Target, a SKP1-like protein from Oleaceae: MVKLRSSDNEEFEIEDSRAEQCVTLKNIIEDDCASSVIPVQVESQILSKVITYLNIHGDSSLDEKDKNQFDEKFVDEDFPLLFEYMLAANYLDIKSLLDVCSTKVANKIENKSVEFTRRLFGIENDFTQEEEEKYRQKYAWAFEGIEED

Starting binder, a 65-residue minibinder: MRKKTVEELFEEAERKAKGISEELLKAVKRFKFIVEEYEEAGLKSEEALVLFASAVLEALFKKYQ

Predicted complex (target, then binder):
């Protein structure tokens, strides 16, 4: 068992085999520092979810189909949360998690071109009419080059 | 050596996308809006935004080879 301390001082436990999916933690474990609590610069809410991801992907009783189904649900999130997952994945050096998250974001922006404007205007809930008009004027240029032949 | 800015990252990405397809260029420009919103809000450091954007751009370009 490896003990991790989040940036907001919550402690978590993870099995060594699961933690070794994080290159950063693998190096610490190999240096025989596993009895120490390892501080990680990840907030507890995010770290908890990352640990769940690591447990699923390290579970040899699950086949790739099961892991893929988990991943689809795991990244079914809005951009702010996916952003946090990607920062944590980079910090802990978890390439598979970074790839799954970045692919989800890429798919969202590629497949939602018609919805892009609607989501843009809804990013900040409760826009006033003045704020909406200012926002449309500010970003009107973004679609000019895309729709021209 | 020098850390890349959000502006430099997207200038390079848009240039590359223009040479590949119009659909990719549109996607890059849409993603640029999202990153610029985060940058203007000041919620994340520029280093974090460049890291985030680089990973998404890599994934996006892989879809077009």
């Amino acid at each position: 068992m490896v003990k991790l301390r989040s940036s907001d001082n919550e402690e978590f436990e993870i099995e060594d085999s699961r933690a070794e999916q994080c290159v950063t933690l693998k190096n610490i474990i190999e240096d025989d520092c596993a009895s120490s609590v390892i501080p990680v610069q990840v907030e507890s809410q995010i770290l908890s979810k990352v640990i769940t991801y690591l447990n699923i992907h390290g579970d040899s009783s699950l086949d790739e189909k099961d892991k893929n189904q988990f991943d689809e649900k795991f990244v079914d999130e809005d951009f702010p949360l996916l952003f946090e997952y990607m920062l944590a994945a980079n910090y802990l050096d978890i390439k598979s998690l970074l790839d799954v998250c970045s692919t989800k974001v890429a798919n969202k922006i590629e497949n939602k071109s018609v919805e892009f404007t609607r989501r843009l205007f809804g990013i900040e809930n409760d826009f006033t009419q003045e704020e909406e008009e200012k926002y449309r004027q500010k970003y009107a240029w973004a679609f000019e080059g895309i729709e021209e032949d | 050596m020098r850390k890349k800015t959000v502006e430099e990252l997207f200038e390079e990405a848009e240039r590359k996308a223009k040479g590949i397809s119009e659909e990719l260029l549109k996607a890059v420009k849409r993603f640029k809006f999202i990153v610029e919103e985060y940058e203007e809000a000041g919620l994340k450091s520029e280093e974090a935004l460049v890291l985030f954007a680089s990973a998404v751009l890599e994934a996006l370009f892989k879809k077009y080879q």

The site is largely helical, with a hydrophobic surface formed by the target's Phe79, Phe83, Met86, Leu87, Ile109 and Phe116, and charged residues such as Glu84 and Glu110 nearby. The binder covers it with helix 2, helix 3 and the loop between them. No binder here has been made or assayed; all structures and binding effects are predictions.

## Mutant 1: L43K/K44Y

The L43K/K44Y variant is predicted to engage the target more strongly than the starting binder. In the binder's loop, Lys44 lies against the target's Phe83 and forms a salt bridge with Glu84. Tyr44 trades that bridge for a hydrogen bond and extends the packing to Glu84 and Leu87, while Lys43 grazes Glu84 where Leu43 had no steady contact. The broader packing plausibly helps, though the replacements are not separated. This becomes the parent sequence, the best so far, on which later mutants are built.

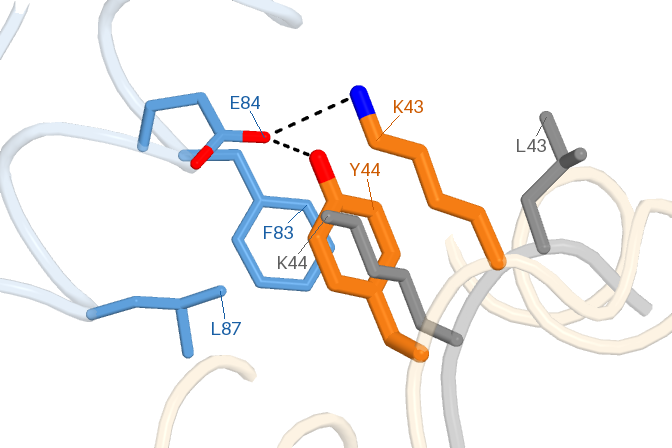
L43K/K44Y beside the target's Phe83, Glu84 and Leu87, with old side chains gray, new ones orange and target residues blue. The close-ups each come from a single predicted structure, whose polar contacts are dashed; the text follows the consensus of the predictions, so the two can differ.

## Mutant 2: F52Y/A55Q

With F52Y/A55Q in place, the binder is expected to underperform the parent sequence. Both helix 3 positions keep their target partners, Phe83 and Met86 for residue 52 and Leu98 for residue 55. The added polar groups may shed water without gaining hydrogen bonds to the target.

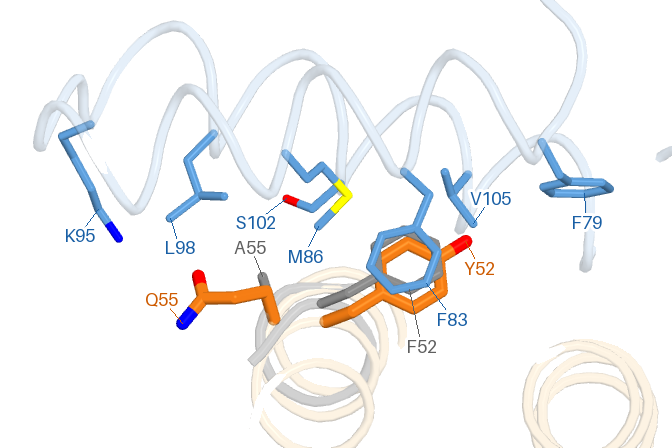
F52Y/A55Q near the target's Phe83, Met86 and Leu98.

## Mutant 3: R30W/Y38I/A59F

The R30W/Y38I/A59F variant is predicted to associate far less readily than the parent sequence. No reliable complex emerges. In the parent, Arg30 meets the target's Phe116, Tyr38 meets Phe83 and hydrogen-bonds to Arg119, and Ala59 meets Ser102. Added bulk or the missing hydroxyl could be responsible.

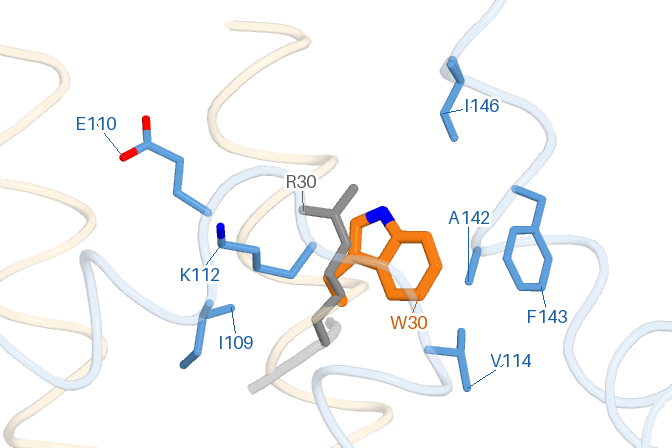
R30W near the target's Ile109, Lys112 and Phe143.

## Mutant 4: I34L

When I34L is introduced, computed binding is essentially unchanged. Either isomer packs from helix 2 onto the target's Phe79, although the binder's Phe33 loses touch with Phe116. The parent keeps Ile34.

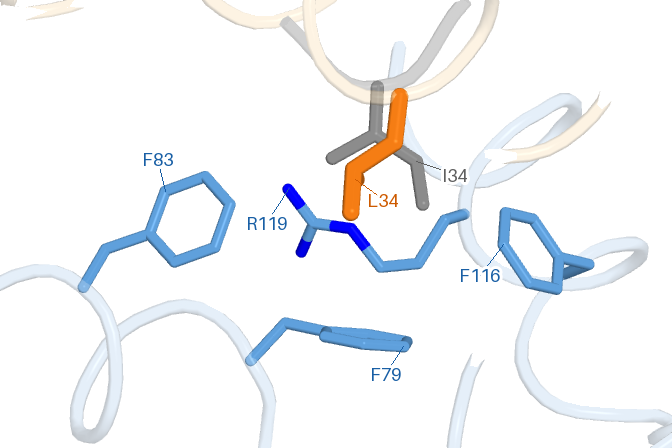
I34L near the target's Phe79 and Phe116.

## Mutant 5: Y44L

Swapped into the parent sequence, Y44L severely impairs predicted binding. Leucine retains the target's Phe83 but loses Leu87 and Glu84, hydrogen bond included. The binder shifts, and several helix 2 contacts lapse. The tyrosine's ring and hydroxyl appear to anchor the loop.

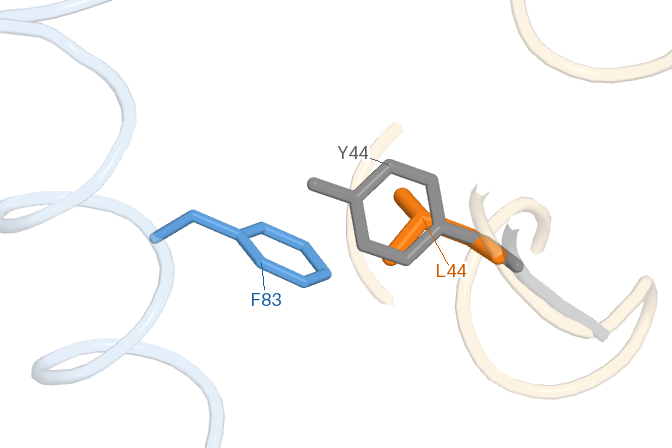
Y44L beside the target's Phe83, with the old binder laid onto the new pose.

## Mutant 6: F31I/F33V/V56W

The F31I/F33V/V56W variant engages the target far less strongly in the model than the parent does. Its position cannot be established. Smaller side chains replace Phe31, on the target's Ile109, and Phe33, on Phe116, Leu120 and Tyr139. Tryptophan may also crowd the space Val56 fills among the target's Met86, Ser102, Val105 and Ala106.

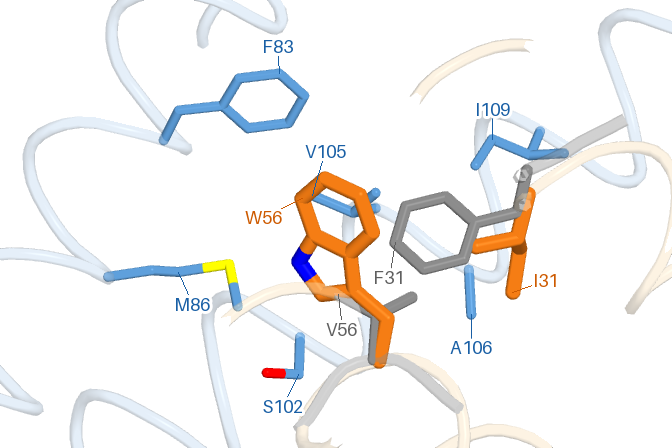
V56W and F31I near the target's Met86, Val105, Ala106 and Ile109.

## Mutant 7: A48E

With A48E in place, the binder is predicted to outbind the parent sequence. Like alanine, this helix 3 glutamate packs on the target's Leu87, and it forms no salt bridge with the target. The pose shifts, bringing the binder's Arg30 onto Phe143 and taking its Phe33 off Phe116. These contacts do not clearly explain the gain. Glu48 joins the parent.

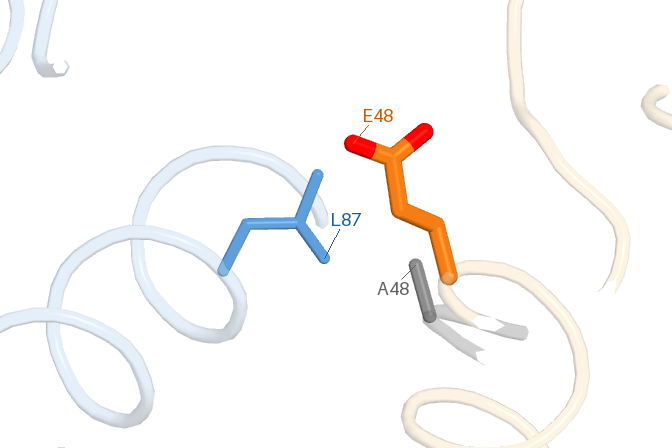
A48E beside the target's Leu87.

## Mutant 8: F31I

The F31I variant is expected to associate less readily than the parent sequence. Both side chains reach the target's Ile109 from helix 2, so the difference may lie in fit, or in the way a β-branched residue sits in a helix.

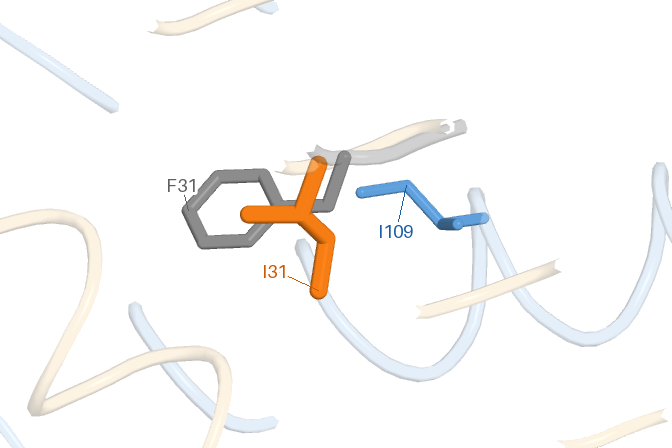
F31I beside the target's Ile109, with the old binder laid onto the new pose.

## Mutant 9: K26R/R30L/V56M

When K26R/R30L/V56M is introduced, predicted binding is greatly weakened. No dependable pose remains. The parent's Lys26 rests on the target's Trp141 and Ala142, and its Arg30 hydrogen-bonds to the backbone of Ile109 and Ala142, which a leucine side chain cannot do. Methionine may also be too long for Val56's niche; the effects cannot be separated.

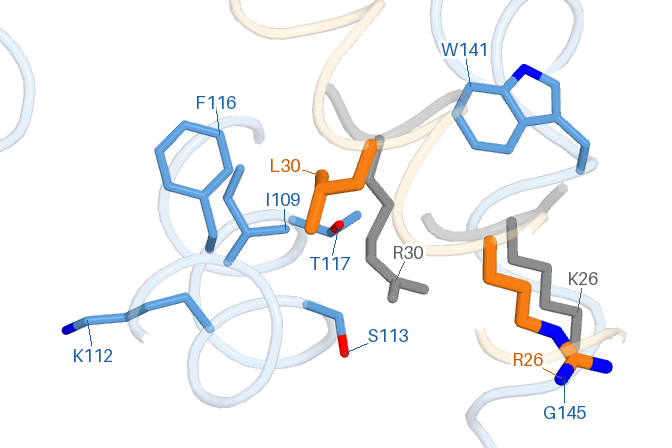
R30L and K26R near the target's Ile109, Phe116 and Trp141.

## Mutant 10: F31R

Swapped into the parent sequence, F31R sharply impairs computed binding. The binder finds no convincing placement, probably because a charged group is a poor substitute for the ring against the target's nonpolar Ile109.

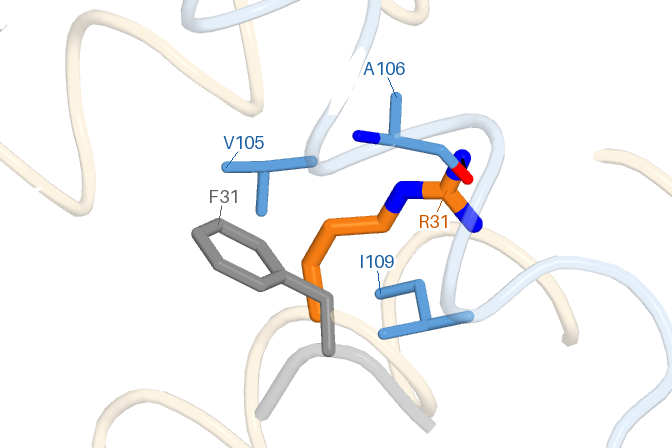
F31R near the target's Val105, Ala106 and Ile109.

## Mutant 11: F31L/L51F/A59K

The F31L/L51F/A59K variant is predicted to engage the target more strongly than the parent sequence. Leu31 preserves the contact with the target's Ile109. On helix 3, Phe51 keeps leucine's partners, Leu87 and Asn90, and adds Met86 and Leu98. Lys59 still touches Ser102 and gains a salt bridge with Asp99. Wider packing and charge pairing may both contribute, and all three replacements are carried forward.

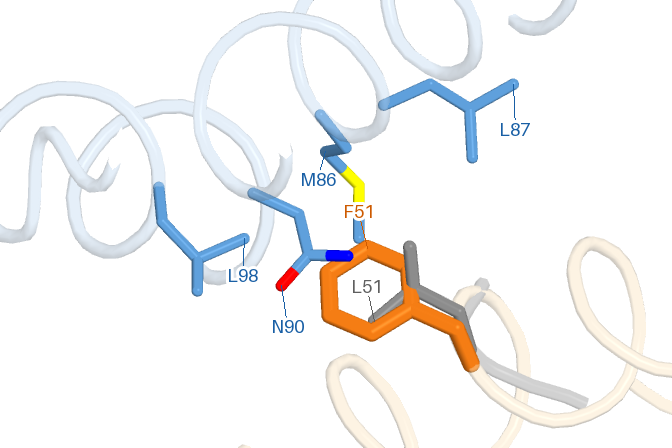
L51F among the target's Met86, Leu87, Asn90 and Leu98.

## Mutant 12: R30F

With R30F in place, the modelled binder appears to match the parent sequence. It shifts, giving up arginine's hydrogen bond to the target's Ile109 backbone and its contact with Phe116. The ring packs on Ile109, Lys112, Ser113 and Tyr139, which perhaps compensates. The parent retains Arg30.

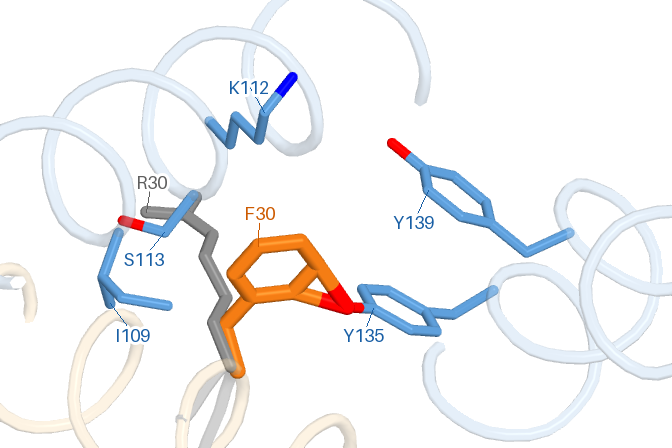
R30F near the target's Ile109, Lys112, Ser113 and Tyr139, with the old binder laid onto the new pose.

## Mutant 13: L25A/E37P/Y38M

The L25A/E37P/Y38M variant is predicted to associate less readily than the parent sequence. Ala25 loses leucine's contact with the target's Ile146, while Met38 still meets Phe83. Pro37 exchanges a salt bridge with Arg119 for packing on Phe121 and Tyr135, and may also distort helix 2.

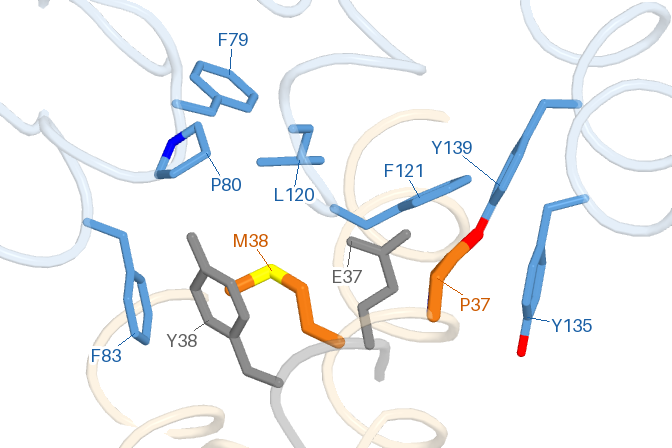
E37P and Y38M near the target's Phe83, Phe121 and Tyr135.

## Mutant 14: E37D/K59N

When E37D/K59N is introduced, computed binding is weakened. Asp37 maintains the salt bridge with the target's Arg119, whereas Asn59 replaces the bridge to Asp99 with hydrogen bonds to Ser102 and Thr103. The lost charge pair is a likely cause, though both new residues also favor helices less.

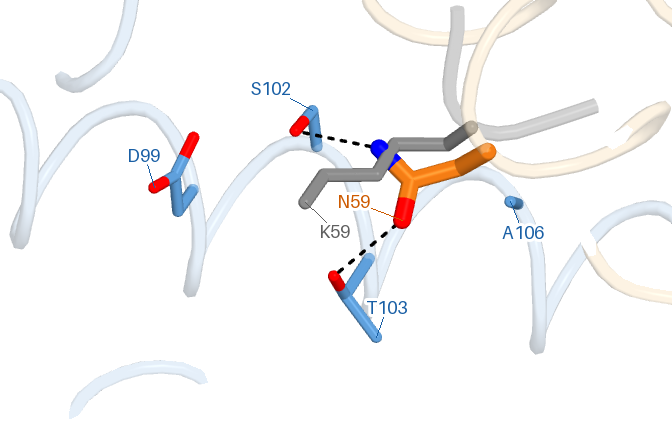
K59N near the target's Asp99, Ser102 and Thr103.

## Mutant 15: F51R

Swapped into the parent sequence, F51R impairs predicted binding. Arginine only brushes the target's Asn90, abandoning Met86, Leu87 and Leu98. This suggests that nonpolar packing here matters.

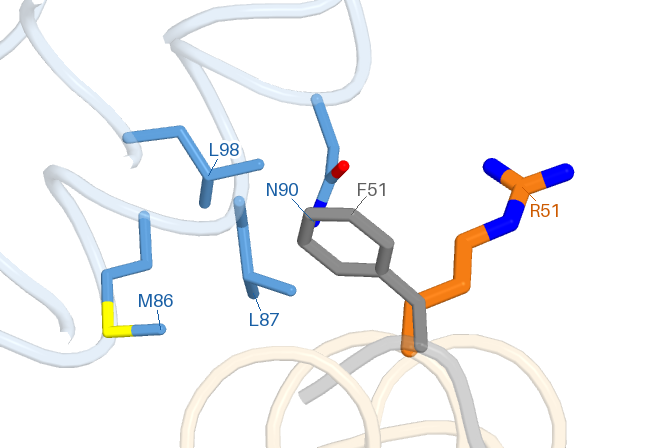
F51R near the target's Met86, Leu87, Asn90 and Leu98.

## Mutant 16: R30K/E48T/K59G

The R30K/E48T/K59G variant is expected to engage the target far less strongly than the parent sequence. Lys30 stays against the target's Ile109 and Phe116 but loses the backbone hydrogen bond, and Thr48 still meets Leu87. Gly59 forfeits the Asp99 salt bridge and may loosen helix 3. These costs could accumulate.

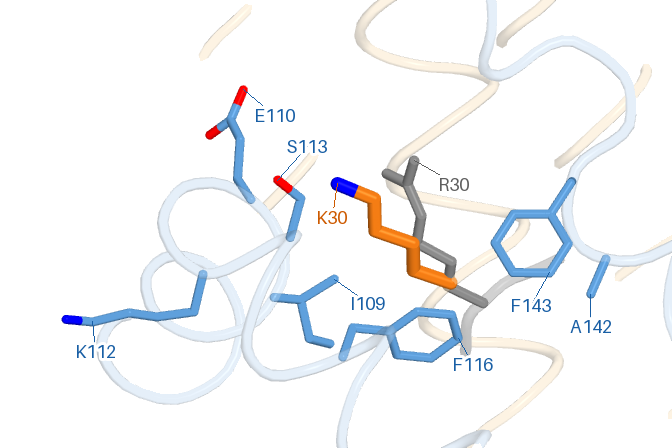
R30K near the target's Ile109, Ser113 and Phe116.

## Mutant 17: L31K/K59E

With L31K/K59E in place, the binder is predicted to fall far short of the parent sequence. No trustworthy complex is obtained. In the parent's pose, Lys31 would bring charge against the target's Ile109, and Glu59 would face the like charge of Asp99. Either could be disruptive.

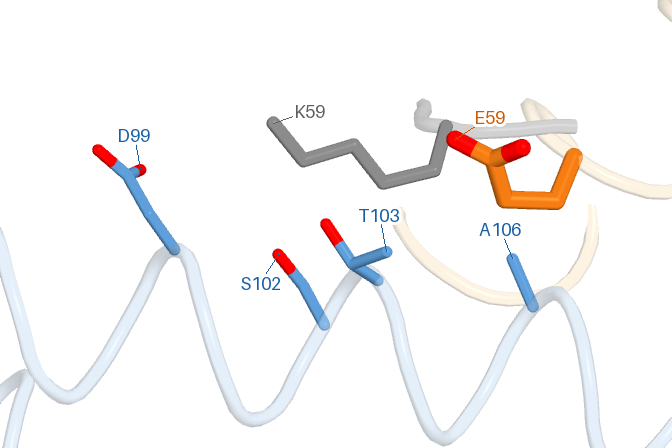
K59E near the target's Asp99 and Ser102.

## What the target wants

The best design is mutant 11, which carries F31L/L43K/K44Y/A48E/L51F/A59K and is predicted to bind far better than the starting binder: MRKKTVEELFEEAERKAKGISEELLKAVKRLKFIVEEYEEAGKYSEEELVFFASAVLEKLFKKYQ

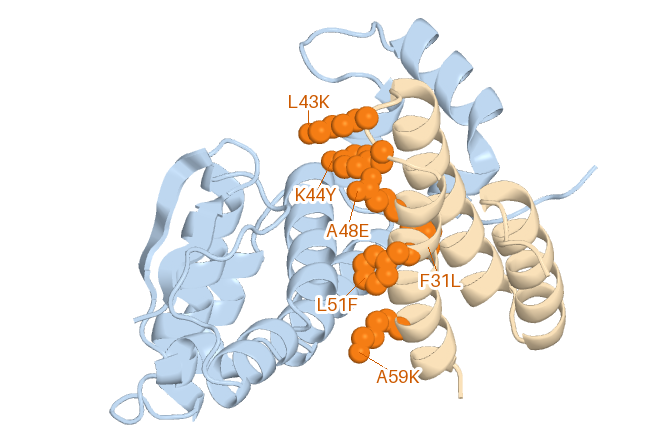
The final complex, with the target pale blue, the binder pale orange and side chains that differ from the start as orange spheres.

The predictions favor aromatic binder residues over the target's Phe83, Met86 and Leu87: tyrosine at 44 and phenylalanine at 51 and 52. Opposite the target's Ile109, position 31 suits phenylalanine or leucine, but not isoleucine or a positive charge. Position 34 accepts isoleucine or leucine, position 30 accepts arginine or phenylalanine, and glutamate is preferred to alanine at 48. The binder's Phe33 and compact Val56 seem worth keeping, although they were changed only alongside other residues.

Around this core, the favored design pairs its charges with the target's: Glu37 with Arg119, Lys43 with Glu84, Lys59 with Asp99 and Lys63 with Glu110. The predictions argue against leucine at 44, polar or charged groups on the nonpolar contacts at 31, 51 and 52, and, on evidence from combined replacements, proline in helix 2 or loss of the positive charge at 59.